User: The target is a nitroreductase family protein from Muribaculaceae: MSLGSKKRRPFTELFYDRDFEHPLSPKNRFGLALEMMRLAPSSTNSQPWRAVVADDTVHFYYKPLSKSSVLDCGIGICHFHETEKYQSHNGKFFKATCPPVSHESWKYLYSYKSNS

The starting binder is this nanobody: QVQLVESGGGPVEAGGSLRLSCAASGRTSSIDIMAWFRQAPGKEREFLSVLVWETGVTSIADSVKGRFTMSRDPAKITVYLQMNGLKPEDTAVYYCAAGSPRGISPSSFVPGLDDWGQGTQVTVSS

How does it sit on the target?

Model: It has no reliably predicted placement. All structures and binding outcomes here are computed, not measured. Numbering is sequential along each chain, not by an antibody scheme. Each mutant is compared with the reference, the best design so far.

User: Binder residue Gly103, in CDR3, has no known partner. Is the Gly103Ser mutant a better binder?

Model: No, they are predicted to be on par. The placement stays uncertain, and the reference keeps glycine.

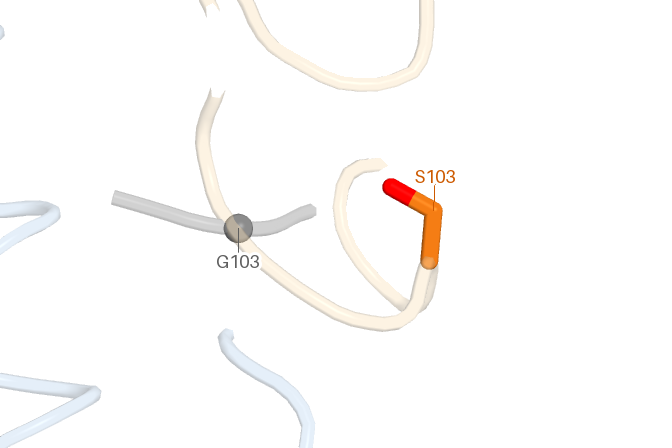
Gly103Ser, overlaid with no target residue nearby; close-ups show old side chains gray, new ones orange and target residues blue. The close-ups each come from a single predicted structure, whose polar contacts are dashed; a bond that most other predictions lack is treated as absent in the text.

User: Pro106, also in CDR3, is likewise unplaced. Does Pro106Asp strengthen or weaken binding?

Model: It is predicted to weaken it. With neither version settled on the target, contacts cannot say why.

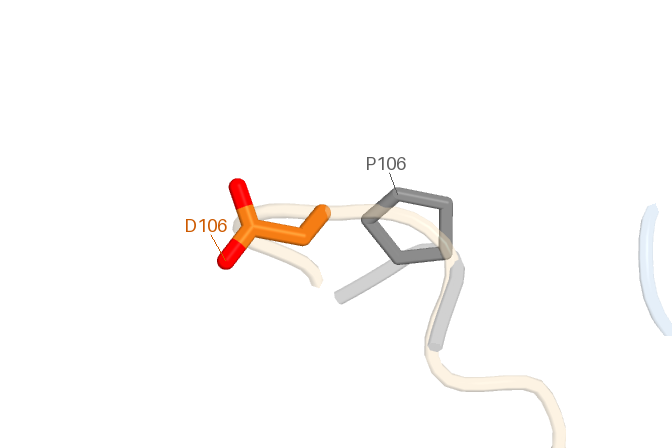
Pro106Asp, with no target residue nearby.

User: Tell me whether Arg102Lys, at another CDR3 position without defined contacts, affects binding.

Model: It seems to: predicted binding improves, and this becomes the reference. The nanobody now finds a definite position, with Lys102 grazing target Pro41 and His79. Both side chains are positive, so lysine's slimmer tip may simply fit more easily.

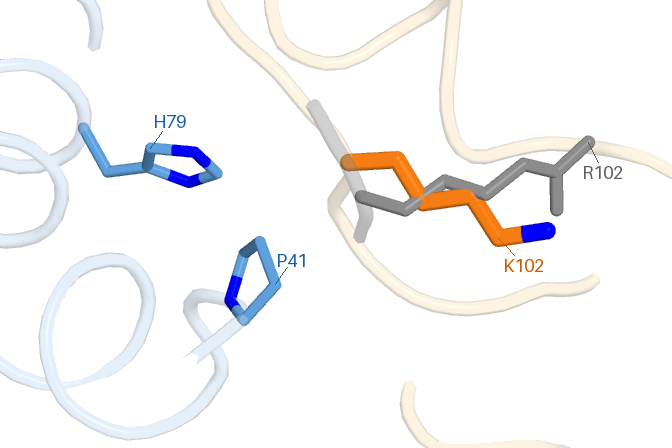
Arg102Lys beside target Pro41 and His79.

User: In CDR1, Asp32 rests on target Leu39 and Ile33 brushes Met36 and Leu39, while CDR3's Ser108 has no lasting contact. What happens with Asp32Gly, Ile33Met and Ser108Gln?

Model: Predicted binding gets much weaker, and the placement becomes uncertain again. Glycine removes the side chain against Leu39 and may loosen the loop, but any of the three could be responsible.

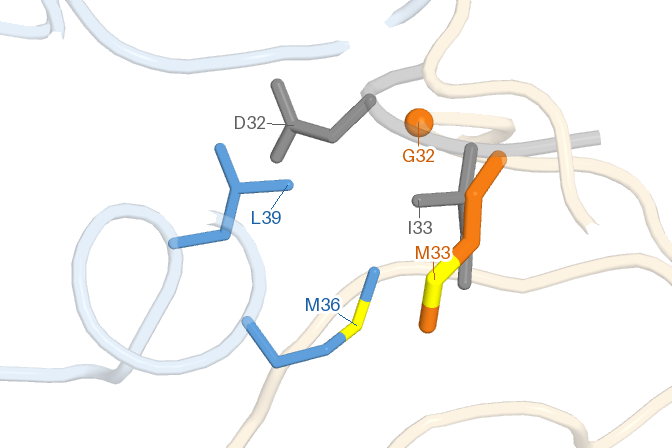
Asp32Gly and Ile33Met near target Met36 and Leu39.

User: Ile104, in CDR3, makes no consistent contact. Could Ile104Val give a tighter hold?

Model: No, the predicted hold stays similar. Valine also stays clear of the target, so the reference is unchanged.

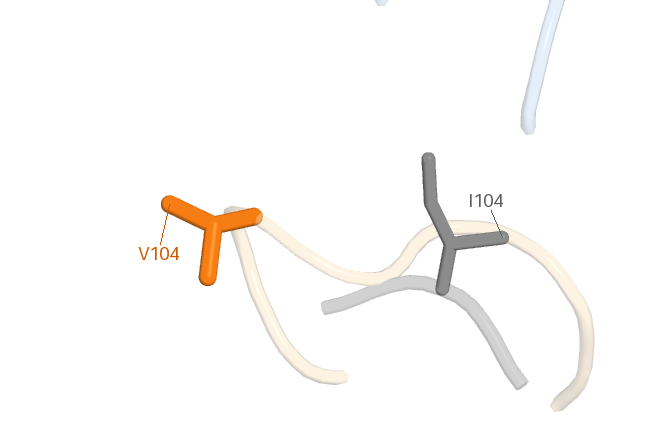
Ile104Val, overlaid with no target residue nearby.

User: Ser30 and Ile31 in CDR1 and Ser105 in CDR3 lack stable contacts. Do Ser30Gly, Ile31Thr and Ser105Lys make a better binder?

Model: Yes, by prediction, and all three enter the reference. Thr31 lies against target Leu3 and forms a backbone-to-backbone hydrogen bond with Gly4, which Gly30 skims. Lys105 has no partner. Binder Thr28 and Met34 also gain Leu3, and Ile104 reaches Ile75. A flexible glycine may help CDR1 close around the target's N-terminal segment, though no single substitution can take the credit.

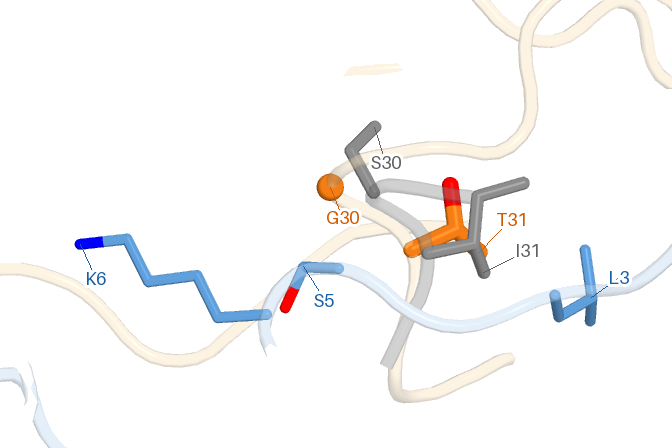
Ile31Thr and Ser30Gly near target Leu3, Ser5 and Lys6.

User: In CDR2, Trp53 leans on target Leu3 and Ser59 grazes Leu32 and Gln87. Pro106 sits against His79 and Glu82. Do Trp53Tyr, Ser59Thr and Pro106Asn strengthen or weaken binding?

Model: They are predicted to weaken it greatly. Tyr53 keeps Leu3, Thr59 presses on Leu32, and binder Val50 gains Met36. However, Asn106 leaves the target, Met34 loses Leu3 and Ile104 loses Ile75. Losing proline's rigid ring may unsettle CDR3, although this mutant doesn't isolate that.

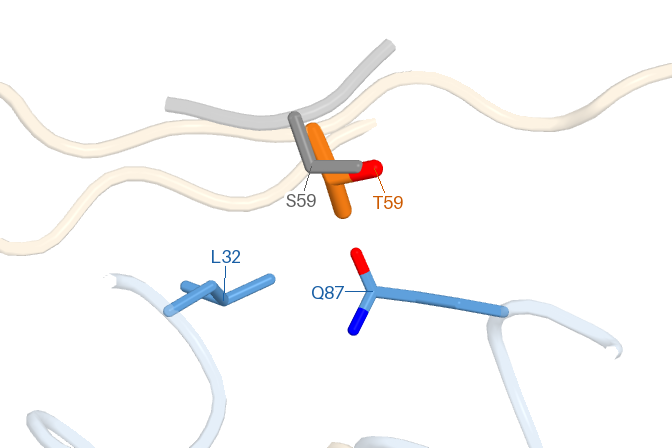
Ser59Thr with target Leu32 and Gln87.

User: Thr28 touches target Leu3 and hydrogen-bonds to Ser2's backbone, Gly103's backbone bonds to His79, and CDR3's Ser107 has no partner. Tell me whether Thr28Leu, Gly103Ala and Ser107Tyr affect binding.

Model: They seem to: predicted binding weakens. Leu28 keeps Leu3 but has no hydroxyl to offer Ser2. Ala103 only brushes Pro41 and His79, Tyr107 just reaches Glu82, and Ile104 loses Ile75. The two missing hydrogen bonds are a plausible cause.

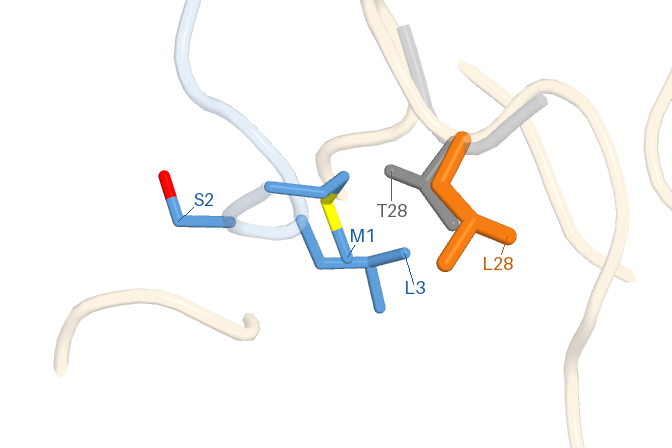
Thr28Leu beside target Met1, Ser2 and Leu3.

User: Ser29 in CDR1 skims target Gly4. In CDR2, Glu54 forms a salt bridge with Arg38, and Val57 nestles against Pro26, Leu32 and Glu35. What happens with Ser29Leu, Glu54Gln and Val57Trp?

Model: Predicted binding gets far weaker, with no dependable placement. Glutamine lacks the charge that pairs with Arg38, and tryptophan may be too large for valine's niche. Their effects can't be separated.

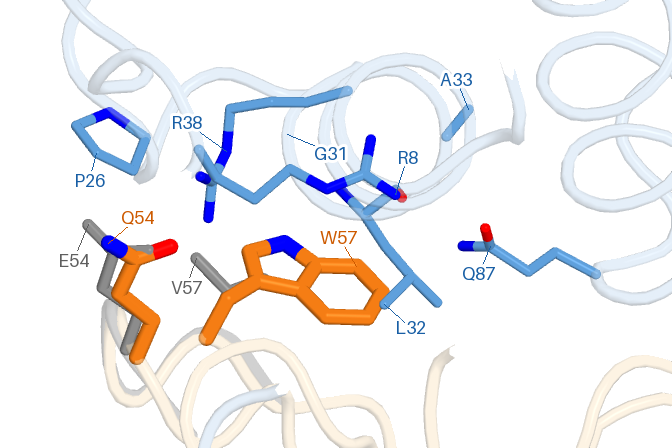
Val57Trp and Glu54Gln on the earlier pose, near target Pro26, Leu32 and Arg38.

User: Ile104 now rests on target Ile75. Could Ile104Val tighten the hold in this setting?

Model: Yes, a tighter hold is predicted, and Val104 joins the reference. The shorter side chain has no persistent contact here, so contacts don't explain the gain. The same substitution was neutral earlier, which suggests that its effect depends on the surrounding sequence.

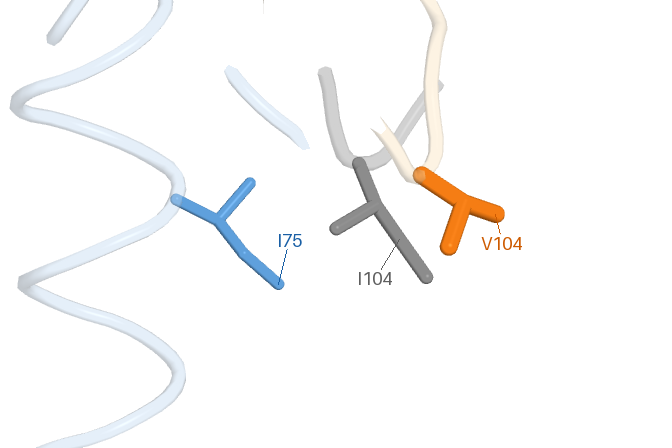
Ile104Val with target Ile75.

User: Thr28 now grazes target Met1 and Ser2. In CDR2, Val52 lies against Glu35 and Trp53 has no stable contact. Do Thr28Leu, Val52Ile and Trp53Met make a better binder?

Model: No, a much poorer one is predicted, and its position is unresolved. Extra bulk beside Glu35 could contribute, as could losing the threonine hydroxyl or the tryptophan ring.

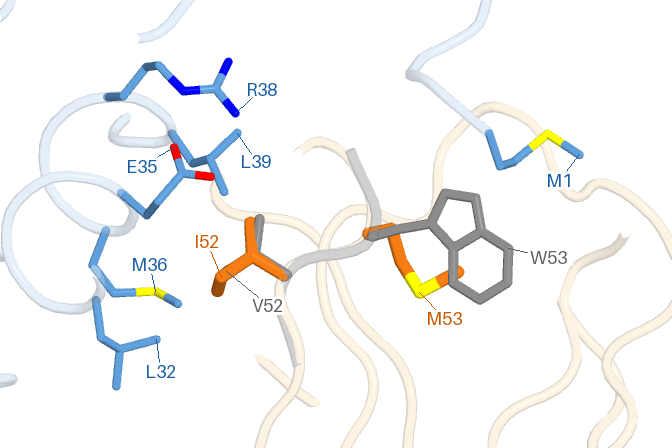
Val52Ile and Trp53Met on the earlier pose, near target Met1, Glu35 and Leu39.

User: Like Val52, CDR2's Thr55 touches target Glu35, also hydrogen-bonding to it and contacting Pro26. Ser100 in CDR3 has no partner. Do Val52Arg, Thr55Tyr and Ser100Met strengthen or weaken binding?

Model: They are predicted to weaken it sharply, leaving no trustworthy placement. Arginine could in principle pair with Glu35, but two large side chains may overcrowd this part of the helix.

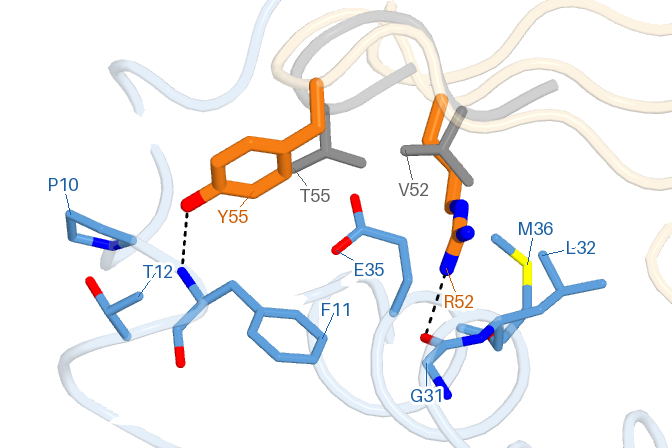
Val52Arg and Thr55Tyr near target Leu32, Glu35 and Met36.

User: Asp32 still rests on target Leu39. Tell me whether Asp32Thr affects binding.

Model: It may: predicted binding is probably weaker, so aspartate stays. Thr32 touches Leu39 too, and the contacts offer no explanation.

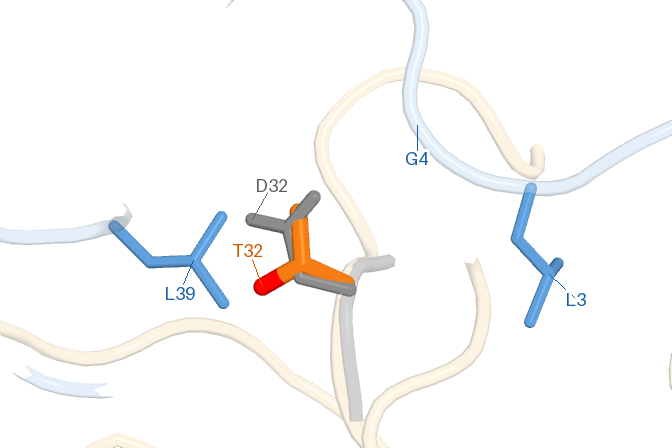
Asp32Thr with target Leu3, Gly4 and Leu39.

User: Pro106 now lies against target Cys78 and Glu82. What happens with Pro106Lys?

Model: Predicted binding gets much weaker. Lys106 makes no lasting contact, despite the chance of a charge pair with Glu82, and binder Phe109 picks up that glutamate. As a lone substitution, it shows that this position matters, perhaps because proline both fits the surface and shapes the loop.

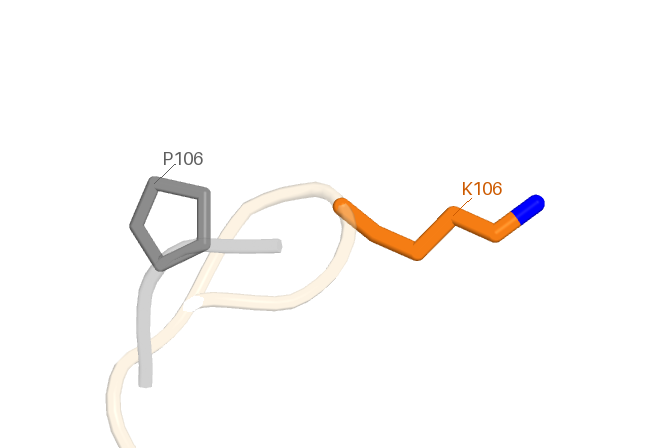
Pro106Lys, overlaid with no target residue nearby.

User: CDR3's Phe109 sits against target Met36 and Tyr86, while Thr55 holds Pro26 and Glu35, and Pro106 holds Cys78 and Glu82. Could Thr55Ser, Pro106Asp and Phe109Tyr tighten the hold?

Model: No, the predicted hold is far looser, and the placement is lost. Aspartate removes the proline and may repel Glu82. Serine gives up a methyl group, and tyrosine brings a hydroxyl into a largely nonpolar spot, so all three are suspects.

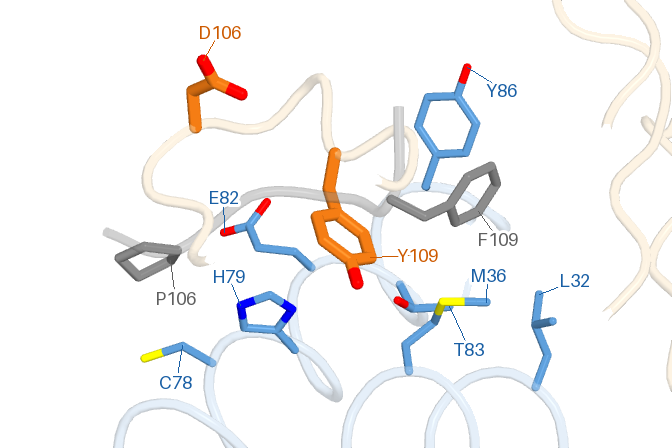
Phe109Tyr and Pro106Asp on the earlier pose, near target Met36, Glu82 and Tyr86.

User: Ser108 now lightly touches target Glu82. Is Ser108Gly a better binder?

Model: No, it is predicted to be poorer. Gly108 loses that contact, and its extra backbone freedom may make CDR3 harder to hold in shape.

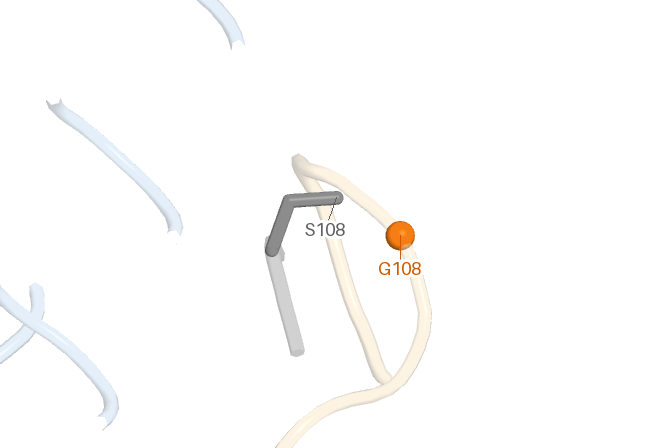
Ser108Gly, overlaid with no target residue nearby.

User: Ser29 skims target Gly4, Ser107 skims Glu82, and CDR3's Pro111 has no regular contact. Do Ser29Thr, Ser107Arg and Pro111Tyr strengthen or weaken binding?

Model: They are predicted to strengthen it, and all three enter the reference. Thr29 still skims Gly4, Arg107 brushes His79 and Glu82, and Tyr111 stays off the target. Binder Ile33 gains Met36, while Thr55 loses Pro26. A positive charge near Glu82 may help, but no salt bridge appears, and these small shifts don't clearly explain the gain.

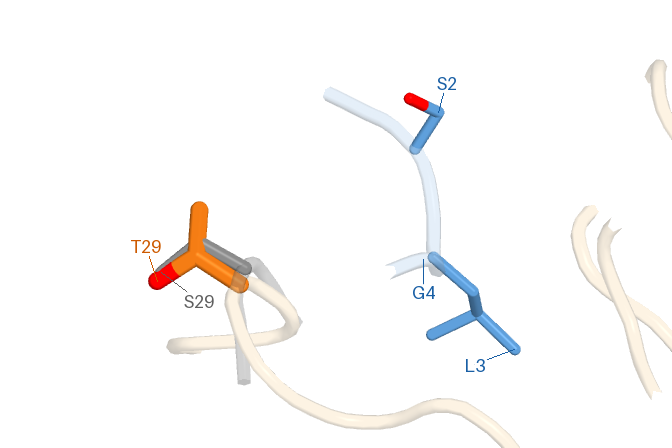
Ser29Thr beside target Ser2, Leu3 and Gly4.

User: Val52 still lies against target Glu35. Tell me whether Val52Ile alone affects binding.

Model: It seems to: predicted binding weakens, so valine stays. Ile52 reaches Leu39 as well as Glu35, but binder Thr55 no longer fits snugly against Glu35, and Val57 loses Leu32 and Glu35. One extra carbon may lever the neighbouring residues off the helix.

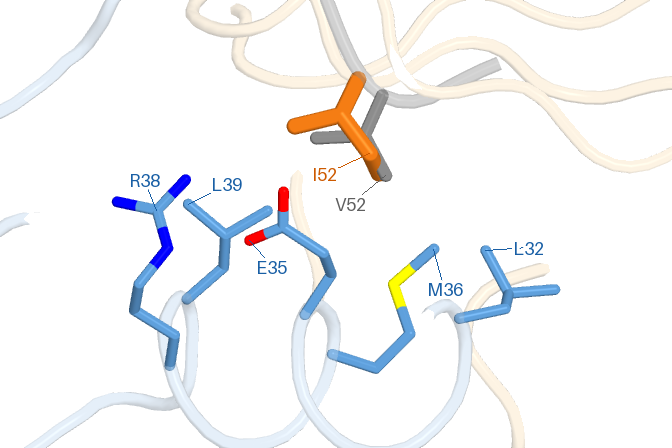
Val52Ile among target Leu32, Glu35, Met36, Arg38 and Leu39.

User: Which design is best overall?

Model: The one carrying Ser29Thr, Ser30Gly, Ile31Thr, Arg102Lys, Ile104Val, Ser105Lys, Ser107Arg and Pro111Tyr. It is predicted to bind far better than the start, with a confidently modelled interface.

Its sequence is: QVQLVESGGGPVEAGGSLRLSCAASGRTTGTDIMAWFRQAPGKEREFLSVLVWETGVTSIADSVKGRFTMSRDPAKITVYLQMNGLKPEDTAVYYCAAGSPKGVKPRSFVYGLDDWGQGTQVTVSS

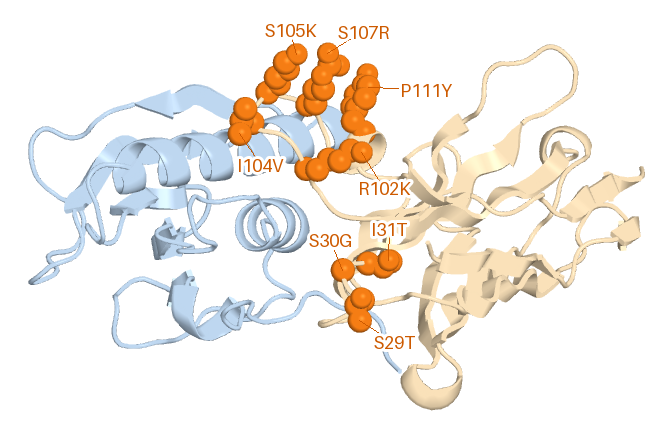
The final complex, with the target pale blue, the binder pale orange and changed side chains as orange spheres.

User: What does this target want from a binder?

Model: The predictions favor covering three patches. On the target's N-terminal segment, Leu3 is surrounded by binder Thr28, Thr31, Met34, Trp53 and framework Ile77, and Thr31's backbone bonds to Gly4. Small CDR1 residues backed by hydrophobic ones suit this spot.

Along the helical stretch from target Leu32 to Leu39, they favor compact side chains: binder Val50, Val52 and Val57 around Leu32 and Glu35, and Asp32, Ile33 and Pro101 against Met36 and Leu39. Thr55 supplies a hydrogen bond to Glu35, and Glu54 a negative charge for Arg38.

From target Ile75 to Gln87, they favor a well-shaped CDR3. Binder Gly103 bonds to His79, Val104 meets Ile75 in this design, and Pro106 and Ser108 rest on Glu82. Hydrophobic Phe109, Val110 and framework Phe47 gather around Tyr86, while CDR2's Ser59 bonds to Gln87.

The predictions argue against replacing Pro106, enlarging Val52, putting glycine at 108 and probably swapping Asp32. Evidence against bulk at 55 and 57, or against losing Glu54's charge, is less direct because it comes from combined substitutions.